# Mutating a minibinder against a seryl-tRNA synthetase

The target was serine–tRNA ligase from an unclassified Mesorhizobium, possibly just one domain of it.

Target sequence: MNWRKSVEARFVFNPSRAIDPRDIAQIDQDILGDRKRLQGALVLGLEQLKQTRAQILAAREHSRPEMERLRLALDQSSANVAAISG

Starting binder: SSAVFEELKEEAKRILEEAESPEEAGQKLMEAQQRALEEVFRNPNSGGPSLEEIEAFISGLESIEEEAVKNPSMSALEIIEKLIELIERFAQ

Predicted complex (target, then binder):
Amino acid sequence: MNWRKSVEARFVFNPSRAIDPRDIAQIDQDILGDRKRLQGALVLGLEQLKQTRAQILAAREHSRPEMERLRLALDQSSANVAAISG
Amino acid sequence: SSAVFEELKEEAKRILEEAESPEEAGQKLMEAQQRALEEVFRNPNSGGPSLEEIEAFISGLESIEEEAVKNPSMSALEIIEKLIELIERFAQ
Repeated sequence: MNWRKSVEARFVFNPSRAIDPRDIAQIDQDILGDRKRLQGALVLGLEQLKQTRAQILAAREHSRPEMERLRLALDQSSANVAAISG
Repeated sequence: SSAVFEELKEEAKRILEEAESPEEAGQKLMEAQQRALEEVFRNPNSGGPSLEEIEAFISGLESIEEEAVKNPSMSALEIIEKLIELIERFAQ
């Protein structure tokens, strides 16, 4: 129900240690790093989603035997991607 | 809404409860969305989402990505919130 507030509490209220200005700068650097890595995950994830969308479209335009061929190709592609994206 | 998006919403809730950072949450959210679409492809007879729904969902993701790329000041938390709002819109 209130999972959006849980997100805010989890990320906005990071641990409050004794406040040293150098600690604040380190927290800012960690947040910036997380932000850049999140952007990278969006870019990569969206590319994969677009590939899968194209396969769904192609499968819906083909007969039943052709849909089976496309499904097998997807299984092989997914295994390769999982091996890389550790 | 289709069961695929309802299940994605429930997975997203678990991800948000368990993730230790916005980066981890975002990575796991994108992985969950990929698995959801792979399930649609693998199960063509299951009555999954329409092509229009899939395209609208991906278009929403494209808009979030473009905003994040063009606006580096947009925080990781804001990005996560937009991802969750998109998932909610497609689940009921």

Every structure and change in binding described here was predicted by computation, and none was measured.

## 1. E17Q and S50Y

Owing to E17Q and S50Y, the predicted complex weakened. The binder's Glu17, in helix 1, had made a backbone hydrogen bond to target Arg10, while its loop residue Ser50 only grazed target Arg60. The variant could not be placed reliably on the target, so it was unclear whether the lost charge or the bulky ring was responsible. The starting design remained the template, the best design so far.

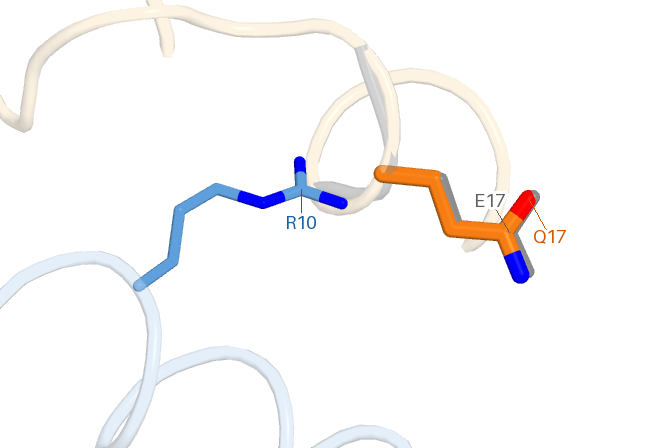
E17Q near target Arg10, overlaid on the earlier pose, with the old side chain gray, the new one orange and target residues blue. Each close-up shows one of several predicted models, with close polar atoms joined by dashes; the description keeps to bonds found in a majority of the models.

## 2. P22N and M30I

P22N with M30I appeared highly detrimental to predicted binding. In the binder's helix 2, Pro22 had rested against target Phe11, and Met30 against target Leu42 and Gly45. No convincing binding arrangement emerged for the variant. Branched isoleucine may fit poorly where flexible methionine lay, but losing the rigid proline could also have mattered. Neither mutation was kept.

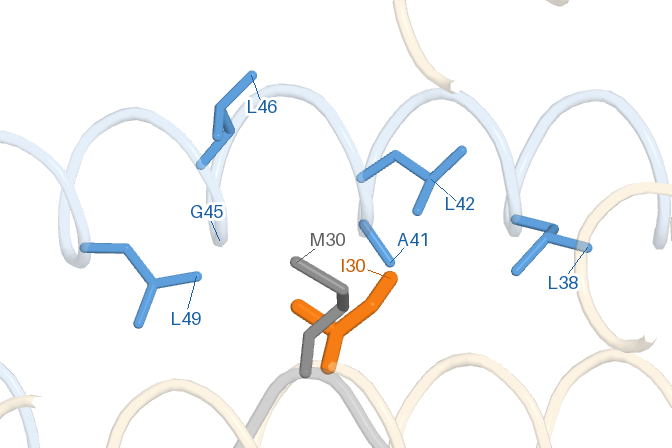
M30I overlaid on the earlier pose, near target Leu42, Gly45 and Leu46.

## 3. E23V and L77E

Two swaps in the binder, E23V in helix 2 and L77E in helix 4, strengthened predicted binding. Glu23 had formed a salt bridge with target Arg37 but also sat near the negative Asp34. Valine packed against both, plausibly relieving repulsion.

Binder position 77 moved from target Val7 and Phe11 to Arg4. The binder's Ile80 gained contact with target Trp3, while its helix 1 lost contacts with Trp3, Val7 and Arg10. The two effects could not be separated, and the pair became the new template.

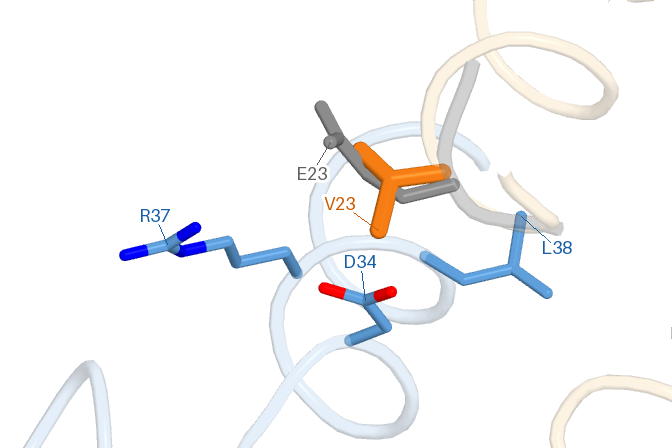
E23V beside target Asp34, Arg37 and Leu38, with the old binder overlaid on the new pose.

## 4. M30R and I54S

The variant carrying M30R and I54S may well bind far less tightly than the template, the prediction suggested. The binder's Met30 had covered target Leu42 and Gly45, and Ile54, in helix 3, had leaned on target Arg53 and Ile56. The variant found no dependable pose. Replacing two greasy side chains with charged or polar ones probably undermined the hydrophobic interface, and both were discarded.

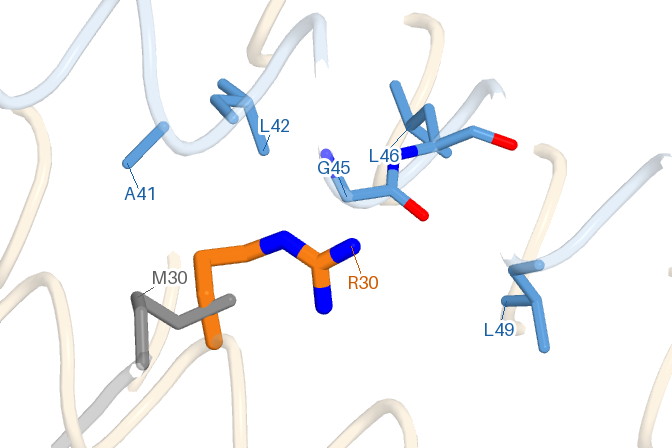
M30R near target Leu42, Gly45 and Leu46.

## 5. L37A and E77A

Against the template, L37A and E77A were predicted to leave binding about unchanged. Shortening the binder's Leu37, in helix 2, kept contact with target Thr52 but gave up Leu49. Ala77 left target Arg4 and only brushed Val7. Elsewhere, binder Glu55 gained a salt bridge to target Arg53, and binder Ile80 lost Trp3. Either these changes balanced out or neither long side chain was essential. The template stood.

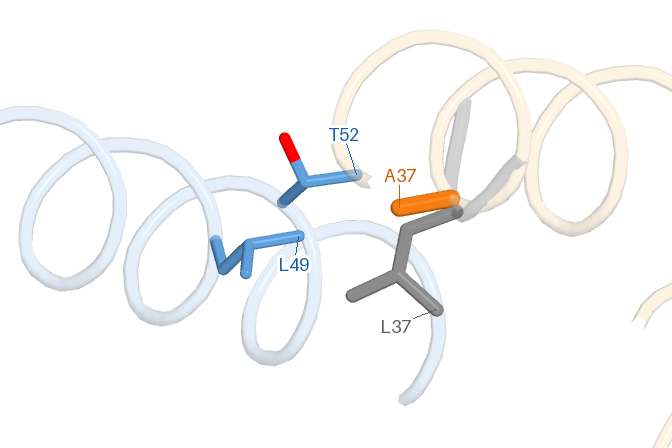
L37A near target Leu49 and Thr52, with the old binder overlaid on the new pose.

## 6. Q33A

Owing to Q33A, the modelled complex strengthened. Both glutamine and alanine at this helix 2 position of the binder packed against target Leu49, and binder Glu55 now packed and formed a salt bridge with target Arg53. Alanine favors helices and spares a polar amide from sitting against leucine, either of which could explain the gain. This lone mutation joined the template.

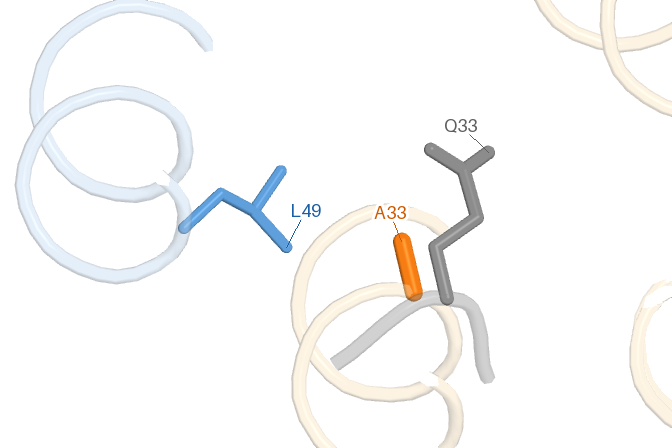
Q33A beside target Leu49.

## 7. L16R and L83I

L16R with L83I appeared beneficial to predicted binding. In the binder's helix 1, Leu16 had touched target Met1 and Trp3, whereas arginine kept only Met1. In helix 4, Ile83 barely reached target Leu42, which leucine had packed against. Binder Ala19 gained a backbone hydrogen bond to target Trp3, but with both mutated sites losing contact, the improvement had no clear explanation. Both were carried forward.

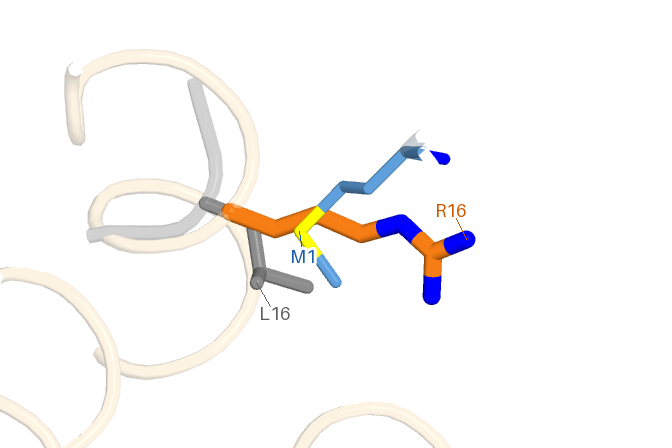
L16R near target Met1, with the old binder overlaid on the new pose.

## 8. F41R and A76D

Two new charges in the binder, F41R in helix 2 and A76D in helix 4, strengthened computed binding. Arg41 kept phenylalanine's packing on target Gln55 and Ile56 but lost Ala59. Ala76 had hardly reached target Arg35 and Leu38, whereas aspartate packed on both and formed a salt bridge with Arg35.

The binder's loop also engaged, with Pro44 on target Ala59 and Arg60 and Asn45 hydrogen-bonded to Ser63, although binder residues Ile54, Glu62 and Ile80 each lost a packing contact. The salt bridge was an appealing explanation, but it was never tested alone. The pair entered the template.

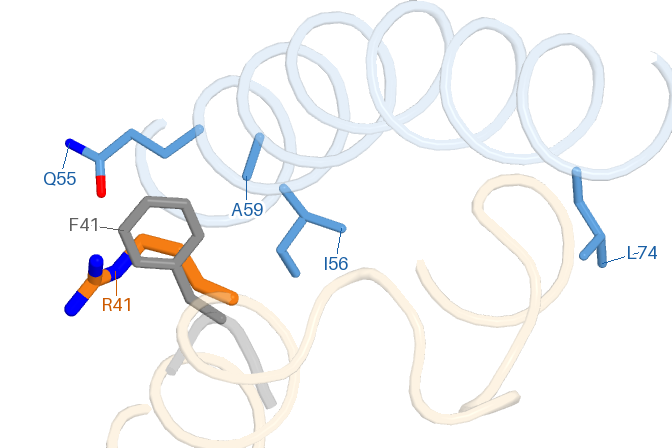
F41R near target Gln55, Ile56 and Ala59.

## 9. A25P and V40A

With A25P and V40A, the variant was expected to bind far less tightly than the template. Both sat in the binder's helix 2, where Ala25 had packed on target Trp3 and Val40 on target Ile56. No trustworthy pose was found. Proline can disrupt a helix and alanine offers less hydrophobic surface than valine, so either could have hurt. Both were dropped.

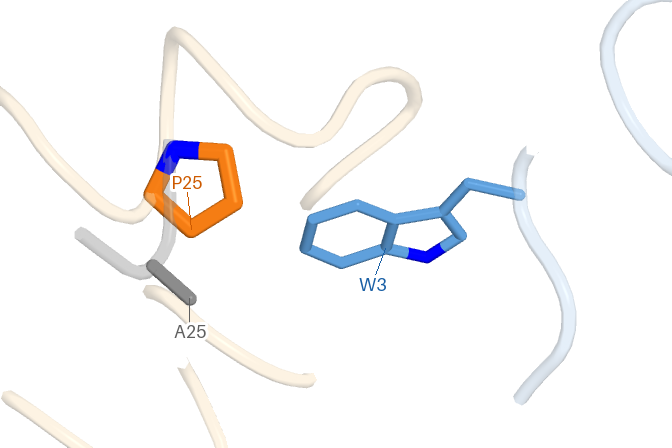
A25P near target Trp3.

## 10. E20D and G48A

Against the template, E20D and G48A were predicted to make little difference. Both lay in binder loops at the rim of the interface. Asp20 skimmed target Trp3, as glutamate had, and also Lys5, while Ala48 stayed as marginal to target Arg60 as glycine. Binder Pro44 and Asn45 lost their contacts with target Ala59, Arg60 and Ser63, suggesting those mattered little. The template was retained.

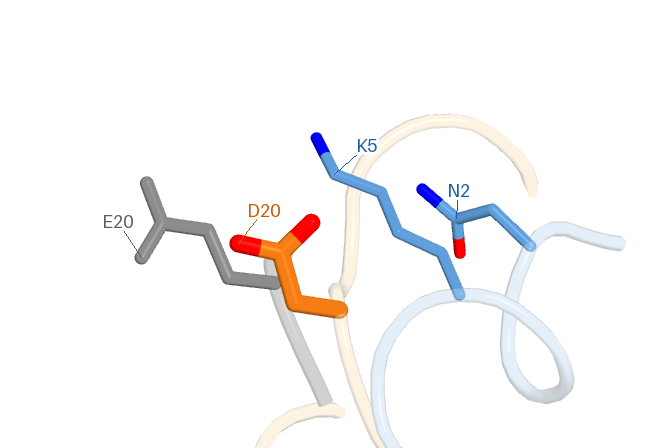
E20D near target Asn2 and Lys5.

## 11. G26Y and P72K

Owing to G26Y and P72K, the predicted complex weakened sharply. The binder's Gly26, in helix 2, had scarcely touched target Leu38. Tyrosine packed on Leu38, Ala41 and Leu42 and hydrogen-bonded to the Leu42 backbone. However, binder Met30 lost target Leu42 and Leu46, and binder Leu51 lost its backbone hydrogen bond to Arg53.

The ring may have crowded out better packing. Lys72 remained as peripheral to target Arg35 as proline, though it could have loosened its loop. Neither mutation was kept.

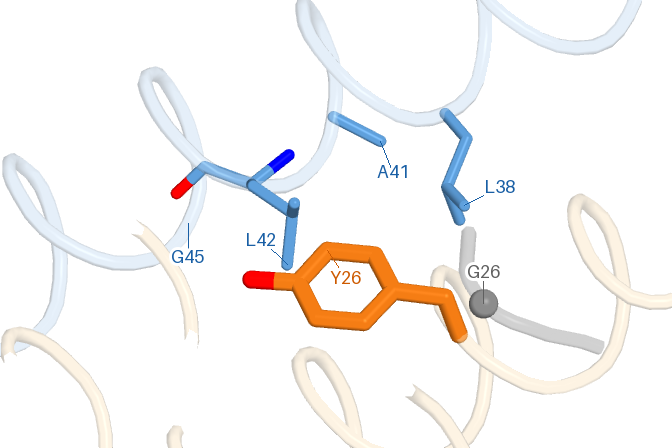
G26Y against target Leu38, Ala41 and Leu42.

## 12. L51I and E62R

L51I with E62R appeared strongly detrimental to modelled binding. In the binder's helix 3, Leu51 had packed on target Arg53, Ile56 and Leu57 and made a backbone hydrogen bond to Arg53. Glu62 had packed on target Leu46 and formed a salt bridge with Lys50.

Neither replacement held a steady contact. The pose shifted, and contacts with target Trp3 and Arg35 were lost too. Arginine facing Lys50 could have turned attraction into repulsion, although isoleucine's branching may have contributed. The template stayed.

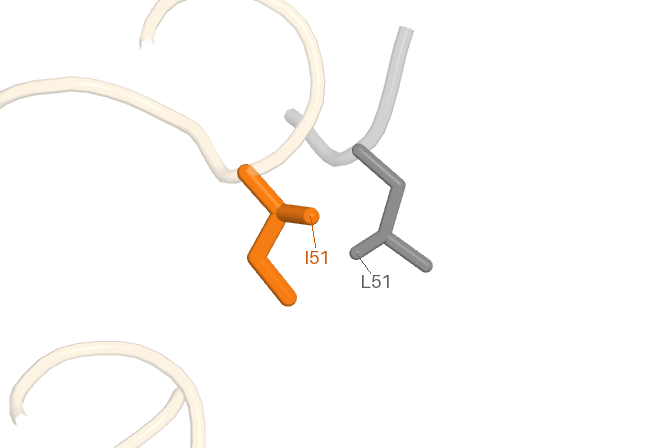
L51I with the old binder overlaid on the new pose and no target residue close enough to draw.

## 13. N45D and E55R

Two charge changes in the binder, N45D in a loop and E55R in helix 3, left predicted binding about as it was. Asp45 lost asparagine's hydrogen bond to target Ser63 and only grazed Met67, and neighboring Pro44 lost its packing. Arg55 still lay against target Arg53, without the salt bridge. These polar links therefore seemed dispensable. Neither mutation was adopted.

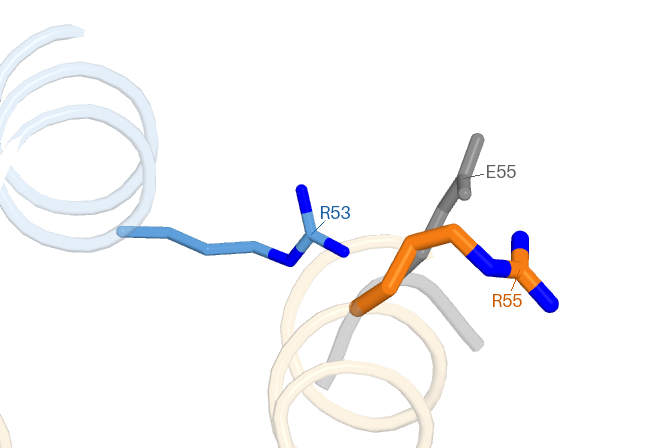
E55R beside target Arg53.

## 14. N45Y and V69N

The N45Y and V69N variant may well bind as tightly as the template, according to the prediction. The binder's Tyr45 packed on target Ser63 and Met67, trading the Ser63 hydrogen bond for one to Glu66. In helix 3, Asn69 hydrogen-bonded to target Gln39, which valine had barely reached. Such bonds may gain little when water can supply the same ones. The template was unchanged.

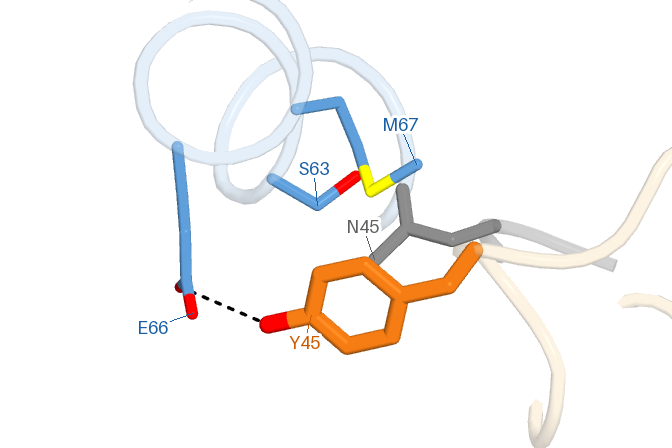
N45Y near target Ser63, Glu66 and Met67, with the old binder overlaid on the new pose.

## 15. Q34N and I79E

Against the template, Q34N and I79E were predicted to leave a comparable binder. In helix 2, Asn34 preserved glutamine's packing on target Gln48 and hydrogen bond to Thr52, and added Leu49. In helix 4, Glu79 touched target Leu42 in place of isoleucine's Arg35 and Leu38. Binder Val23 and Ile83 gained packing while Met30 and Glu65 lost some, perhaps evening out. Neither mutation was retained.

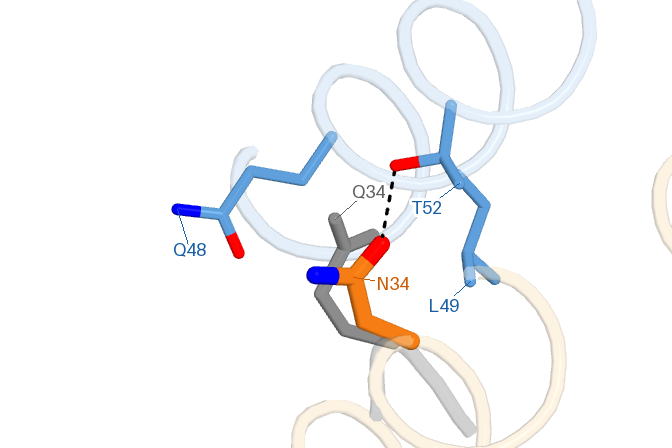
Q34N near target Gln48, Leu49 and Thr52.

## 16. L51F and E81D

With L51F and E81D, the computed complex held much as before. The binder's Phe51 kept only target Leu57, losing Ile56 and both the packing and hydrogen bond with Arg53. Binder Leu37 and Ile54 picked up Ile56, possibly compensating. In helix 4, Asp81 lost glutamate's faint contact with target Met1. The template stood.

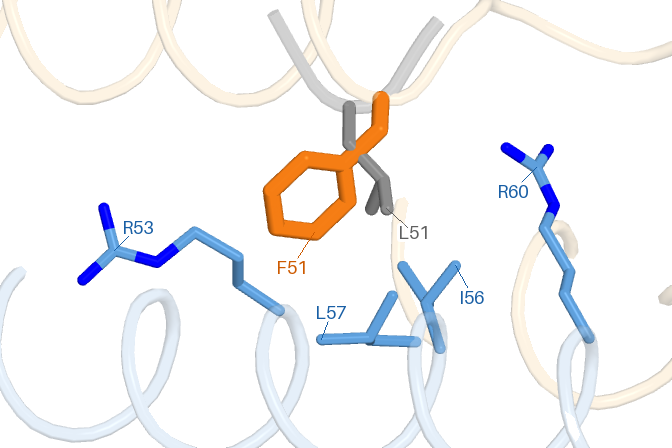
L51F near target Arg53, Ile56 and Leu57.

## 17. E81D

E81D alone appeared inconsequential for predicted binding. The binder's Glu81 had only brushed target Met1, and the shorter aspartate made no lasting contact, so there was little to lose. This suggested that L51F had been roughly neutral too. The mutation was not kept.

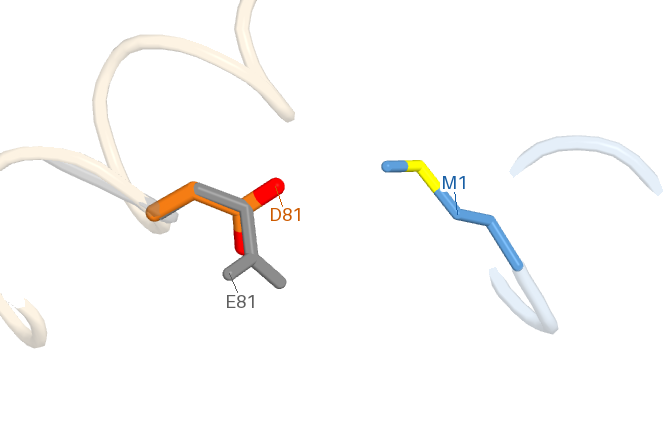
E81D near target Met1.

## 18. Q34H and L51E

Two polar substitutions in the binder, Q34H and L51E, left predicted binding essentially as it was. His34 kept the packing on target Gln48 and the hydrogen bond to Thr52. Glu51 retained only target Leu57, while binder Ile54 gained Ile56, Glu38 gained Thr52, and Pro44 gained a backbone hydrogen bond to Arg60. The tolerance for both phenylalanine and glutamate at position 51 made E62R the likelier culprit in variant 12, without proving it. The template stayed.

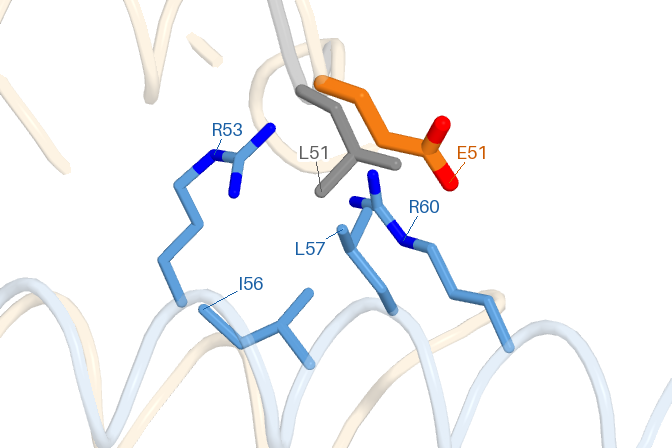
L51E near target Arg53, Ile56 and Leu57.

## What this target wants from a binder

The best design was variant 8, carrying E23V, L77E, Q33A, L16R, L83I, F41R and A76D. It had a confidently modelled interface and was predicted to bind far better than the starting design.

Final binder: SSAVFEELKEEAKRIREEAESPVEAGQKLMEAAQRALEEVRRNPNSGGPSLEEIEAFISGLESIEEEAVKNPSMSDEEIIEKIIELIERFAQ

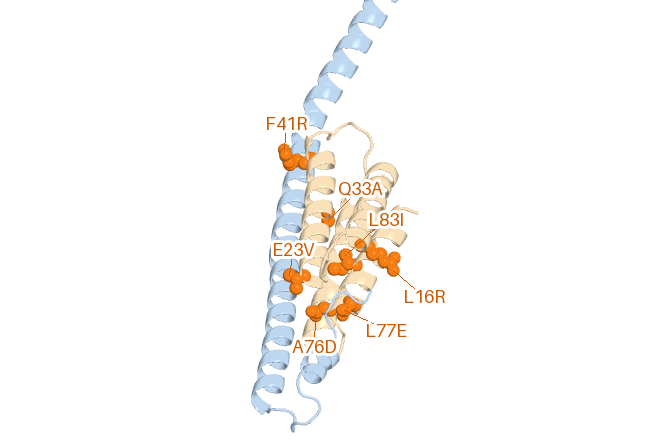
The final complex, with the target pale blue, the binder pale orange and side chains that differ from the start as orange spheres.

The predictions favored nonpolar side chains along the target's helical stripe of Leu42, Leu46, Leu49 and Ile56. Binder Met30, Val40, Ile54 and Ile58 lay along it, although the first three were changed only in pairs and Ile58 was never varied. The clearest single preference was alanine over glutamine at binder position 33, facing Leu49.

Around that stripe, the favored design placed acids at binder positions 76 and 62, opposite target Arg35 and Lys50, and a neutral valine at 23, beside Asp34. Binder Ala68, Asn71 and Met74 also held Arg35 through backbone hydrogen bonds. Position 34 accepted glutamine, asparagine or histidine, each hydrogen-bonding to target Thr52, while positions 45, 51, 55 and 81 looked forgiving.

With the caveat that each came with a second mutation, the predictions argued against bulk at binder position 26, proline at 25, branching or charge at 30, shrinking the hydrophobic residues at 40 and 54, and a positive charge at 62. Overall, they favored preserving the hydrophobic fit over simply adding contacts.